# Mutational Analysis of a Minibinder against a TetR-Family Regulator

The binder covered a largely helical surface of its target, a TetR-family transcriptional regulator from Actinomycetota. The middle of this surface is nonpolar, built from aliphatic and aromatic side chains, while charged residues of both signs stand around its edges. Proteins of this family typically pair a DNA-binding domain with a second domain that senses small molecules. Both the structures and the binding outcomes described here were computed from modelled interfaces; nothing was measured.

Target sequence: MATKQPVHRQQGAATRTKLLQAGKQVLAERGYHAARVDDVVSVAQVSHGSFYLYFPNKEALILELARECAQELGAMTEALGEISADASGREALRAWLTEFLALYRSYGVVVRAWVENQFNNAELTQLGLDSFASIAEALMERMSRSHPEDGPLRVVALVSMMERFTSLIVNQDLGPDDLVLDTAATVIHRGFFAGVPA

Starting binder sequence: MSEDDEEDEEDDEDYEKYMKKDTDNLPEAFEDFEKMAKKLLKKLYKYYKRRKKDPDDEDAKRKFRKYLVFLILLFIRFLQKFF

Backbone model:
Amino acid sequence: MATKQPVHRQQGAATRTKLLQAGKQVLAERGYHAARVDDVVSVAQVSHGSFYLYFPNKEALILELARECAQELGAMTEALGEISADASGREALRAWLTEFLALYRSYGVVVRAWVENQFNNAELTQLGLDSFASIAEALMERMSRSHPEDGPLRVVALVSMMERFTSLIVNQDLGPDDLVLDTAATVIHRGFFAGVPA
Amino acid sequence: MSEDDEEDEEDDEDYEKYMKKDTDNLPEAFEDFEKMAKKLLKKLYKYYKRRKKDPDDEDAKRKFRKYLVFLILLFIRFLQKFF
């Protein structure tokens, strides 16, 4: 029995998008535990009935946001180019980190929920595992081109540093974004991609 | 069930307990982190070496990816609580 199915209005996709955008805003402002369906529908300017046409509950909305976050992380993983040991590699890394910062500004509450193990949903957990594994392996592959004998511990350090740097930028006023990004790019490039100075 | 699978299940359960634990005691938090990090690091390198020896070992590949992420999240979570 297909009750509450929007069977004939393609404009339902626009409403679903508004709910996802409102969900991001509410999660950014209130966090996972405090977010309510009421908050989402208020921000989206839609009815409660409209929410339930697309999502049975808050967890379903969060899962779709997590899928969007995973898609963006996947796109960044695919767009990761060569990170050479020289200045052009540092600039490539800086540009890529700038995109990661933008992603973290949009989906930081999802990343935080994964880090804090706040979900007991298997699909949500696996999505995070796959996303982190893919980006870590892509970075490890680039590190191996410059440092072929290094083990996997270096990429644990790199990803941890990248996430914490980004989180501090988003959640603290550390200074102008350009200065902090330049600093992060320099430290990460020197530490993980450039050779040992001669 | 293999010896590896039984050990992995026990260590996975320990990881889940660690990630659910909320402690404000700094010496205890460092001890818990050190113990779990040593376990995960041992697992990570075990499957790293197996994967290098046999690149077609899909079980080792899957487990390497899992313990890589477990260790990354462990580090991030620890740093988040204190920095």

In the starting model, the third helix of the 83-residue binder supplied most of the interface. Binder residues L73, V69 and I72 faced V115, F132 and V159 of the target, and L68 lay against A136. Binder R65 and R51 formed salt bridges with target E137. The second helix added L44, Y45 and Y48 around target G151, P152 and L153, and the first helix reached N117 through E16 and M19. Each variant below was compared with the current lead, meaning the best design up to that point.

## 1. L73→F

The binder carrying L73→F was predicted to outperform the current lead, here the starting design, in binding the target. Residue 73 sits in the third helix, where the leucine packed against target V115 and F132. The phenylalanine kept both neighbours and added W114. A larger aromatic side chain probably suits this nonpolar, partly aromatic patch better. The mutation was carried forward.

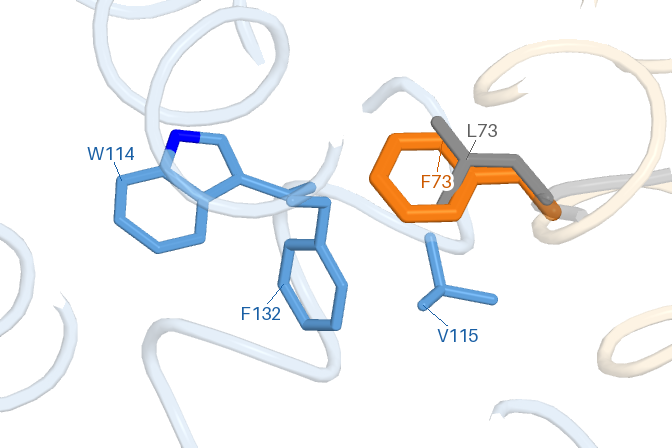
Close-up of L73→F, with the old side chain in gray, the new one in orange and target residues W114, V115 and F132 in blue. Each close-up shows one of several predicted models, with close polar atoms joined by dashes; the text follows the consensus of the predictions, so the two can differ.

## 2. K61→R

K61→R against the target: no effect predicted. Position 61 lies early in the third helix, and neither the lysine nor the arginine made a lasting contact with the target. The swap also preserved the positive charge, so a neutral result is unsurprising. The current lead was unchanged.

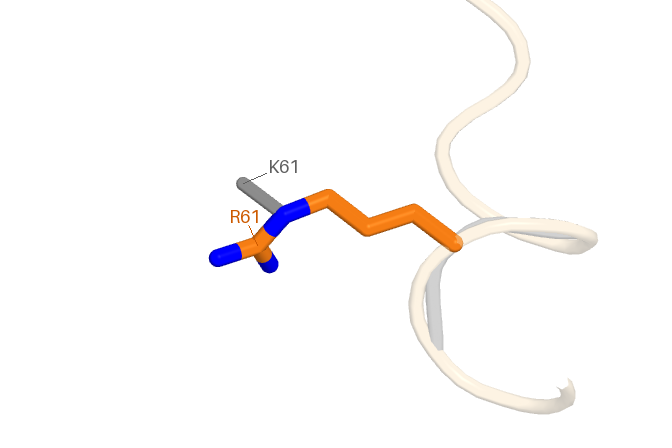
Close-up of K61→R, with no target residue close enough to be drawn.

## 3. F64→L/I72→T/Q80→H

Versus the current lead, the F64→L/I72→T/Q80→H variant was probably the weaker binder, according to the prediction. All three positions are in the third helix. F64 had packed on target M140 and P152, and L64 held neither. I72 had rested on V156 and V159, but T72 kept only V159. H80, by contrast, gained hydrogen bonds to E163 and R164 where Q80 had made only light contacts. Elsewhere, R65 exchanged its hydrogen bond to S134 for a salt bridge with D130, and L68 and F75 lost their packing on A136 and V156. The likeliest reason is the loss of nonpolar contact, though the three mutations cannot be separated. None was kept.

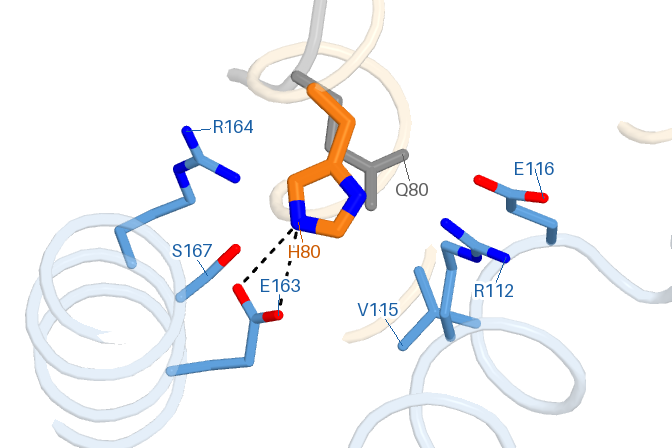
Close-up of Q80→H, with target residues R112, V115, E116, E163, R164 and S167.

## 4. L79→T

The binder carrying L79→T was predicted to match the current lead in binding the target. L79, near the end of the third helix, packed on target R164; the smaller, more polar threonine only grazed it. This contact at the edge of the interface therefore seems to contribute little. The lead retained L79.

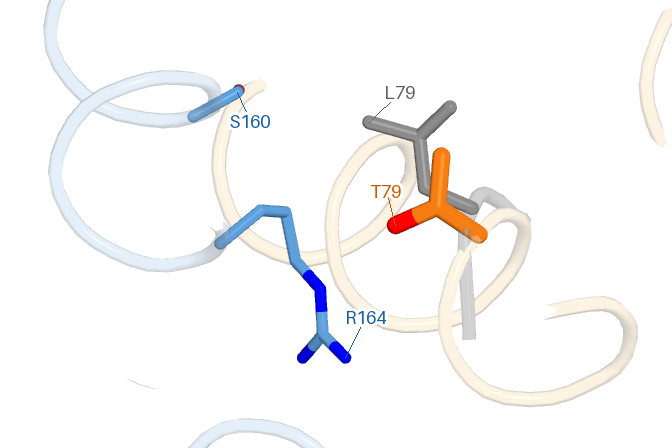
Close-up of L79→T, with target residues S160 and R164.

## 5. L68→I

L68→I against the target: no effect predicted. L68 sits midway along the third helix and packed on target A136. The isoleucine kept that contact and added V155. The two side chains are equally nonpolar and nearly the same size, which probably explains why the exchange was neutral. The lead kept leucine.

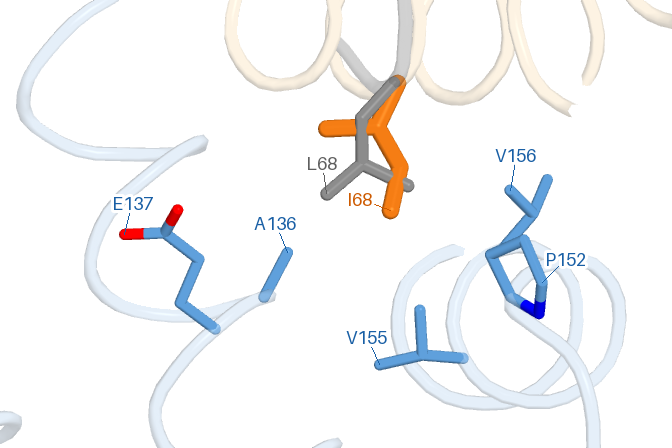
Close-up of L68→I, with target residues A136, E137, P152, V155 and V156.

## 6. R65→I/F73→E

Versus the current lead, the R65→I/F73→E variant was probably much the weaker binder, by prediction. In the lead, R65 packed on target A133 and E137, with a hydrogen bond to S134 and a salt bridge to E137, while F73 occupied the patch formed by W114, V115 and F132. With both residues replaced, the model no longer placed the binder reliably, so there were no new contacts to compare. Isoleucine cannot form a salt bridge, and glutamate puts a charge where an aromatic ring had met nonpolar residues; either change could plausibly be harmful. Their shares remain unresolved, and neither was adopted.

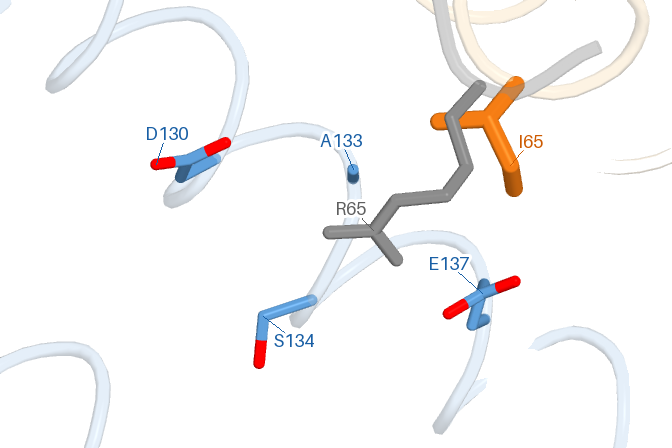
Close-up of R65→I, with target residues D130, A133, S134 and E137.

## 7. F75→V/Q80→K

The binder carrying F75→V/Q80→K was predicted to outperform the current lead in binding the target. F75 had packed on target V156, whereas V75 touched V156 and S160 only lightly. Q80 had made only light contacts; K80 packed on R112 and R164 and formed a salt bridge with E116, despite the like charge of nearby R112. M19 also regained its packing on N117. A long side chain able to reach across this charged edge may have helped, but the pair was not tested separately. Both mutations were carried forward.

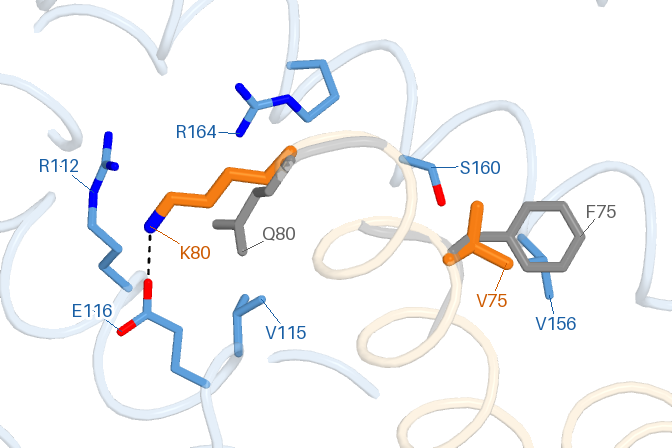
Close-up of F75→V and Q80→K, with target residues R112, V115, E116, V156, S160 and R164.

## 8. M1→L/K61→R

M1→L/K61→R against the target: no effect predicted. Residue 1, in the loop at the start of the chain, made no lasting contact in either form. R61 brushed target E137, which K61 had not done. So slight a contact would not be expected to matter much. The lead stayed as it was.

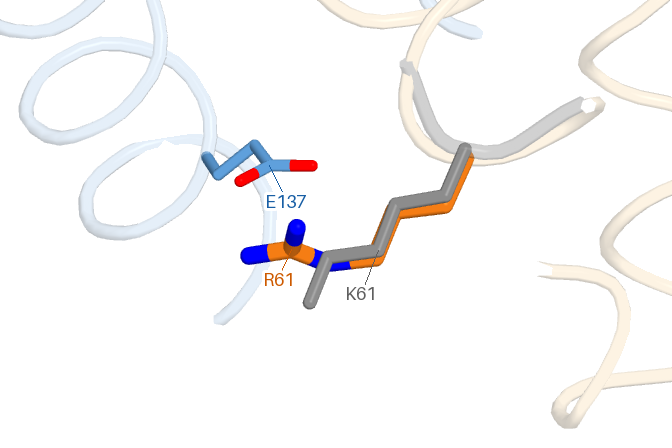
Close-up of K61→R, with target residue E137.

## 9. K46→L/F82→I

Versus the current lead, the K46→L/F82→I variant was probably an equally good binder, by prediction. Position 46 in the second helix and position 82 at the end of the third had no lasting target contact before or after mutation. K80 lost its packing on target R112, without a predicted penalty. Both sites appear to lie outside the working interface. Neither mutation was kept.

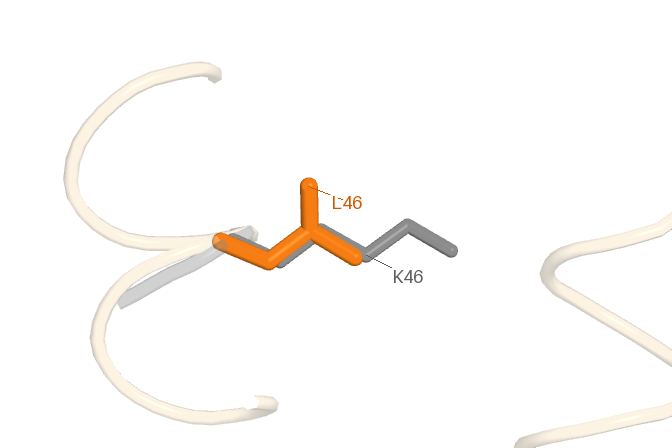
Close-up of K46→L, with no target residue close enough to be drawn.

## 10. D11→V/L41→K/K49→N

The binder carrying D11→V/L41→K/K49→N was predicted to outperform the current lead in binding the target. Only position 41, in the second helix, showed a direct change: L41 had touched target L153 lightly, while K41 packed on it, as did the neighbouring Y45. Positions 11 and 49 had no lasting target contact in either form. The aliphatic part of the lysine may account for the added packing, but the contacts do not show which mutation mattered. All three were carried forward.

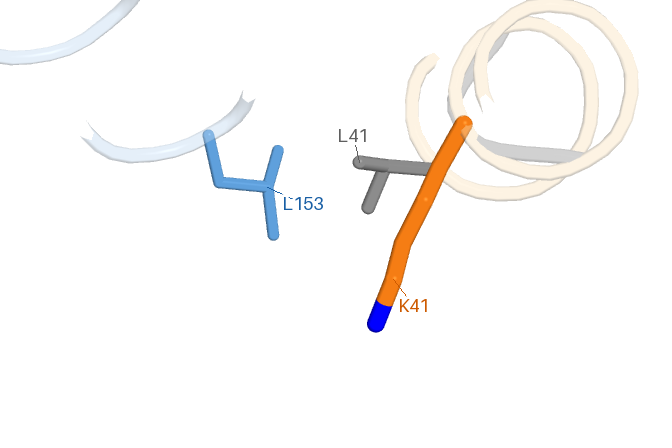
Close-up of L41→K, with target residue L153.

## 11. M19→I/L68→D/R77→D

M19→I/L68→D/R77→D against the target: strongly unfavorable, by prediction. I19 still packed on target N117, and D77, like R77, only grazed V115. L68 had packed on A136; D68 made just light contacts with A136, P152, V155 and V156. Y45 gained a hydrogen bond to the backbone of E149 and V75 packed on S160, but Y48 lost G151, R51 lost its salt bridge with E137, and R65 lost its hydrogen bond to S134. A negative charge among nonpolar residues is a plausible cause, though the mutations came together. The lead was unchanged.

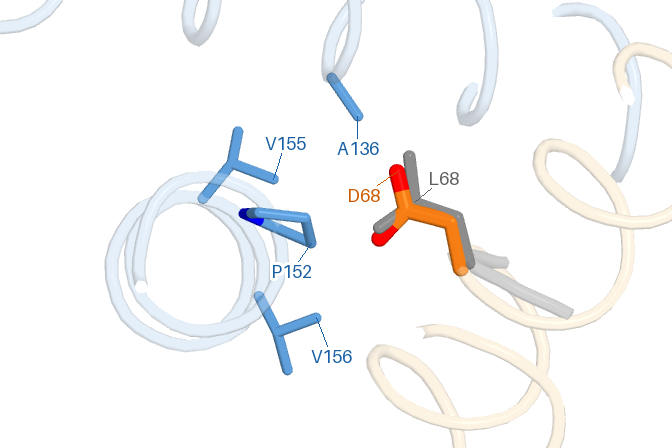
Close-up of L68→D, with target residues A136, P152, V155 and V156.

## 12. L71→I/K80→M

Versus the current lead, the L71→I/K80→M variant was probably an equally good binder, by prediction. I71 packed on target V156 just as L71 had. K80 had paired with E116 and packed on R164; M80 gave up the salt bridge but packed on R112, E116 and R164. Broader packing by methionine may have made up for the lost charge pairing. The lead kept L71 and K80.

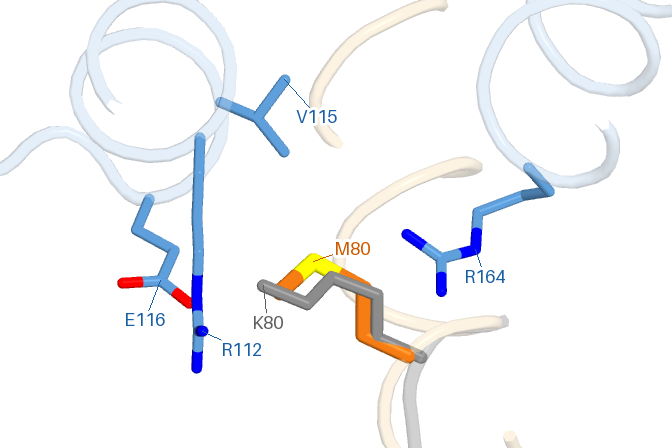
Close-up of K80→M, with target residues R112, V115, E116 and R164.

## 13. E3→K/L68→I

The binder carrying E3→K/L68→I was predicted to match the current lead in binding the target. Residue 3, near the start of the first helix, had no lasting target contact even after its charge was reversed. I68 packed on V155 and V156 instead of A136, and R65 gained a salt bridge with D130. The nonpolar character of position 68 was preserved, which fits the neutral result. Neither mutation was adopted.

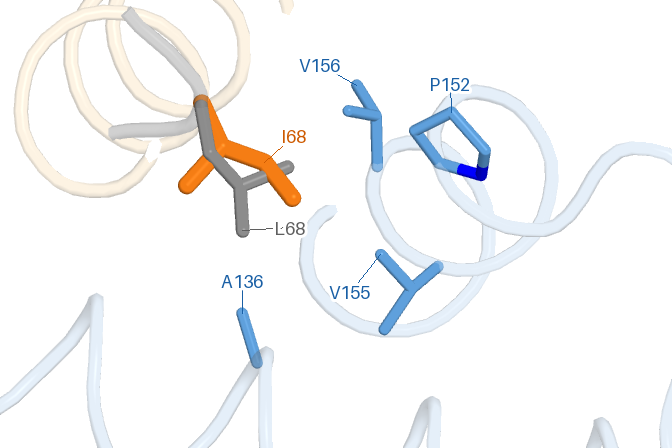
Close-up of L68→I, with target residues A136, P152, V155 and V156.

## 14. L68→K/I76→V

L68→K/I76→V against the target: strongly unfavorable, by prediction. K68 packed on target V155 rather than A136. V76 kept the contacts of I76 with V115, S160 and E163, and added R164. Y48 gained a hydrogen bond to the backbone of P148 but lost G151, while R51 lost its salt bridge with E137 and F64 its packing on M140. Since V76 held its contacts, the charge placed at position 68 is the more likely problem, though the pair was not separated. The lead was unchanged.

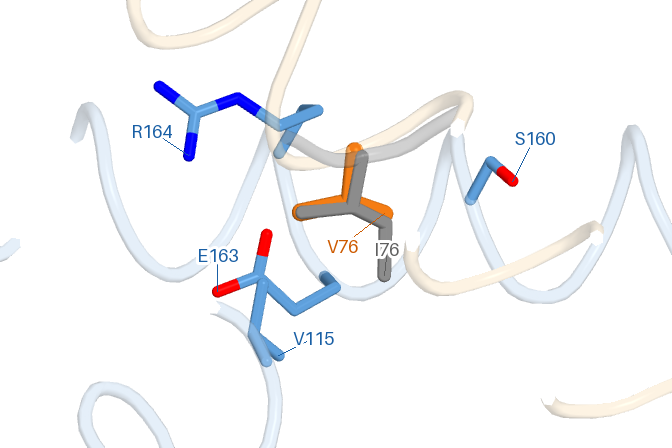
Close-up of I76→V, with target residues V115, S160, E163 and R164.

## 15. L44→W/F70→W/L71→V

Versus the current lead, the L44→W/F70→W/L71→V variant was probably the weaker binder, by prediction. W44, in the second helix, packed on target P152, L153 and V156, where L44 had met P152 alone. W70 touched L129 as lightly as F70 had, and V71 still packed on V156. L68 gained P152, but K41 lost L153, and Y45 lost both P152 and L153. The bulky tryptophan at position 44 may have displaced these neighbours, although the combination leaves this uncertain. None of the three was kept.

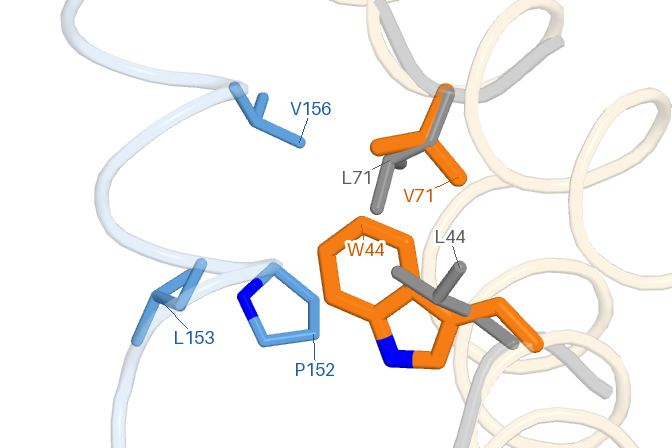
Close-up of L44→W and L71→V, with target residues P152, L153 and V156.

## 16. K17→E/K61→R/R62→M

The binder carrying K17→E/K61→R/R62→M was predicted to match the current lead in binding the target. Position 17 is in the first helix, and 61 and 62 are in the third; none had a lasting target contact before or after. With no contact at stake, even the changes in charge had little to act on. The lead was unchanged.

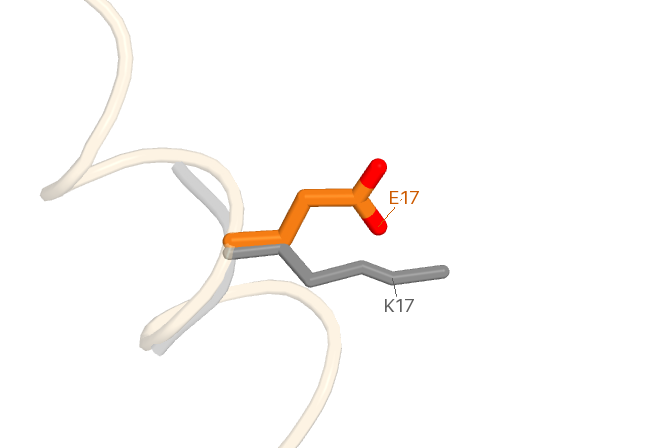
Close-up of K17→E, with no target residue close enough to be drawn.

## 17. K46→L/D56→N/R77→K

K46→L/D56→N/R77→K against the target: no effect predicted. Position 46 in the second helix and position 56 in a loop were free of lasting contacts throughout. K77 lost the faint touch R77 had made on target V115, while V75 gained packing on S160. Such small shifts fit a neutral outcome. None was adopted.

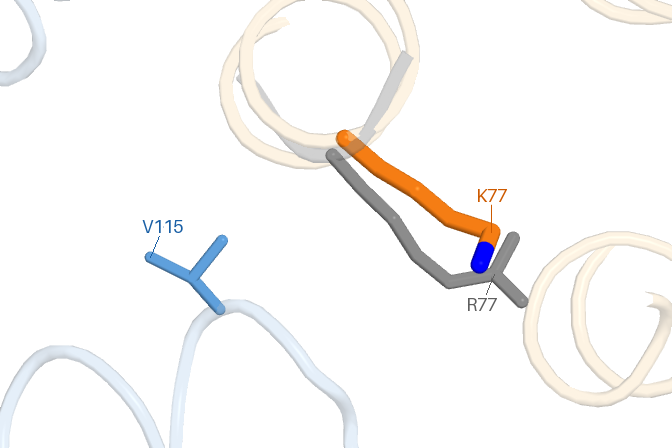
Close-up of R77→K, with target residue V115.

## 18. L68→I

Versus the current lead, the L68→I variant was probably an equally good binder, by prediction. Tested alone in this background, I68 packed on target V155 rather than A136, and R65 gained a salt bridge and a backbone-directed hydrogen bond with D130. Either branched or unbranched placement of similar nonpolar bulk seems acceptable here. The lead kept L68.

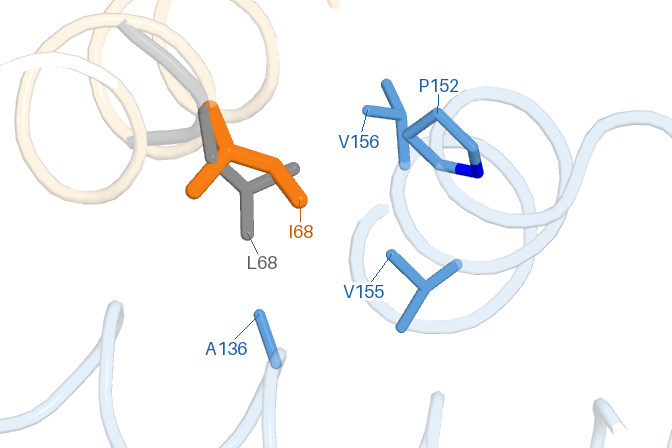
Close-up of L68→I, with target residues A136, P152, V155 and V156.

## The resulting design

The best design overall was the lead established by D11→V/L41→K/K49→N, which also carried L73→F, F75→V and Q80→K. It was predicted to bind far better than the starting design, through a confidently modelled interface.

Final binder sequence: MSEDDEEDEEVDEDYEKYMKKDTDNLPEAFEDFEKMAKKLKKKLYKYYNRRKKDPDDEDAKRKFRKYLVFLIFLVIRFLKKFF

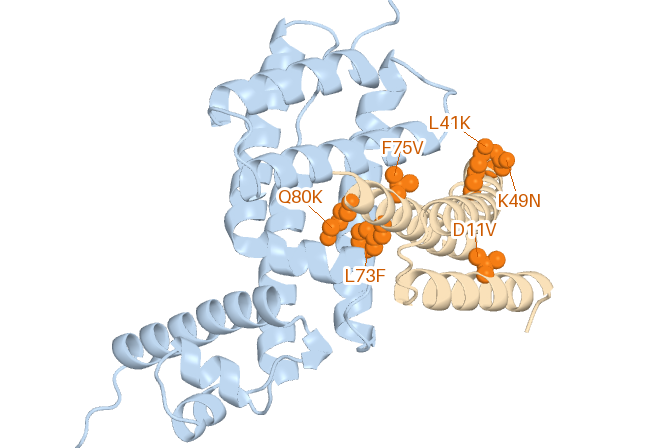
The whole final complex, with the target in pale blue, the binder in pale orange and the side chains that differ from the start as orange spheres.

## What this target wants from a binder

The predictions favor a third helix with a nonpolar face. At its centre, position 73 should carry a large aromatic side chain for target W114, V115 and F132: phenylalanine improved on leucine by itself, and glutamate appeared only in a much weaker pair. Position 68 should stay nonpolar. Leucine and isoleucine were interchangeable, whereas aspartate and lysine each featured in a strongly unfavorable combination. F64 and I72 are best left as nonpolar contacts with P152 and V156, although their replacements were tested only together.

At the charged edge, position 80 favors a long side chain reaching E116 and R164. Lysine and methionine both served, so the salt bridge does not seem essential, while the shorter histidine occurred only in a weaker triple. R65 and R51 are worth keeping opposite target E137, though neither was tested alone.

On the second helix, the predictions favor leucine at position 44 and lysine at 41, beside Y45 and Y48, to cover P152 and L153; the evidence for both choices comes from combined mutations. Positions without lasting contacts, such as 46 and 61, tolerated change and offer room to adjust other properties. The main things to avoid are charge within the nonpolar centre and added bulk that may disturb neighbouring contacts.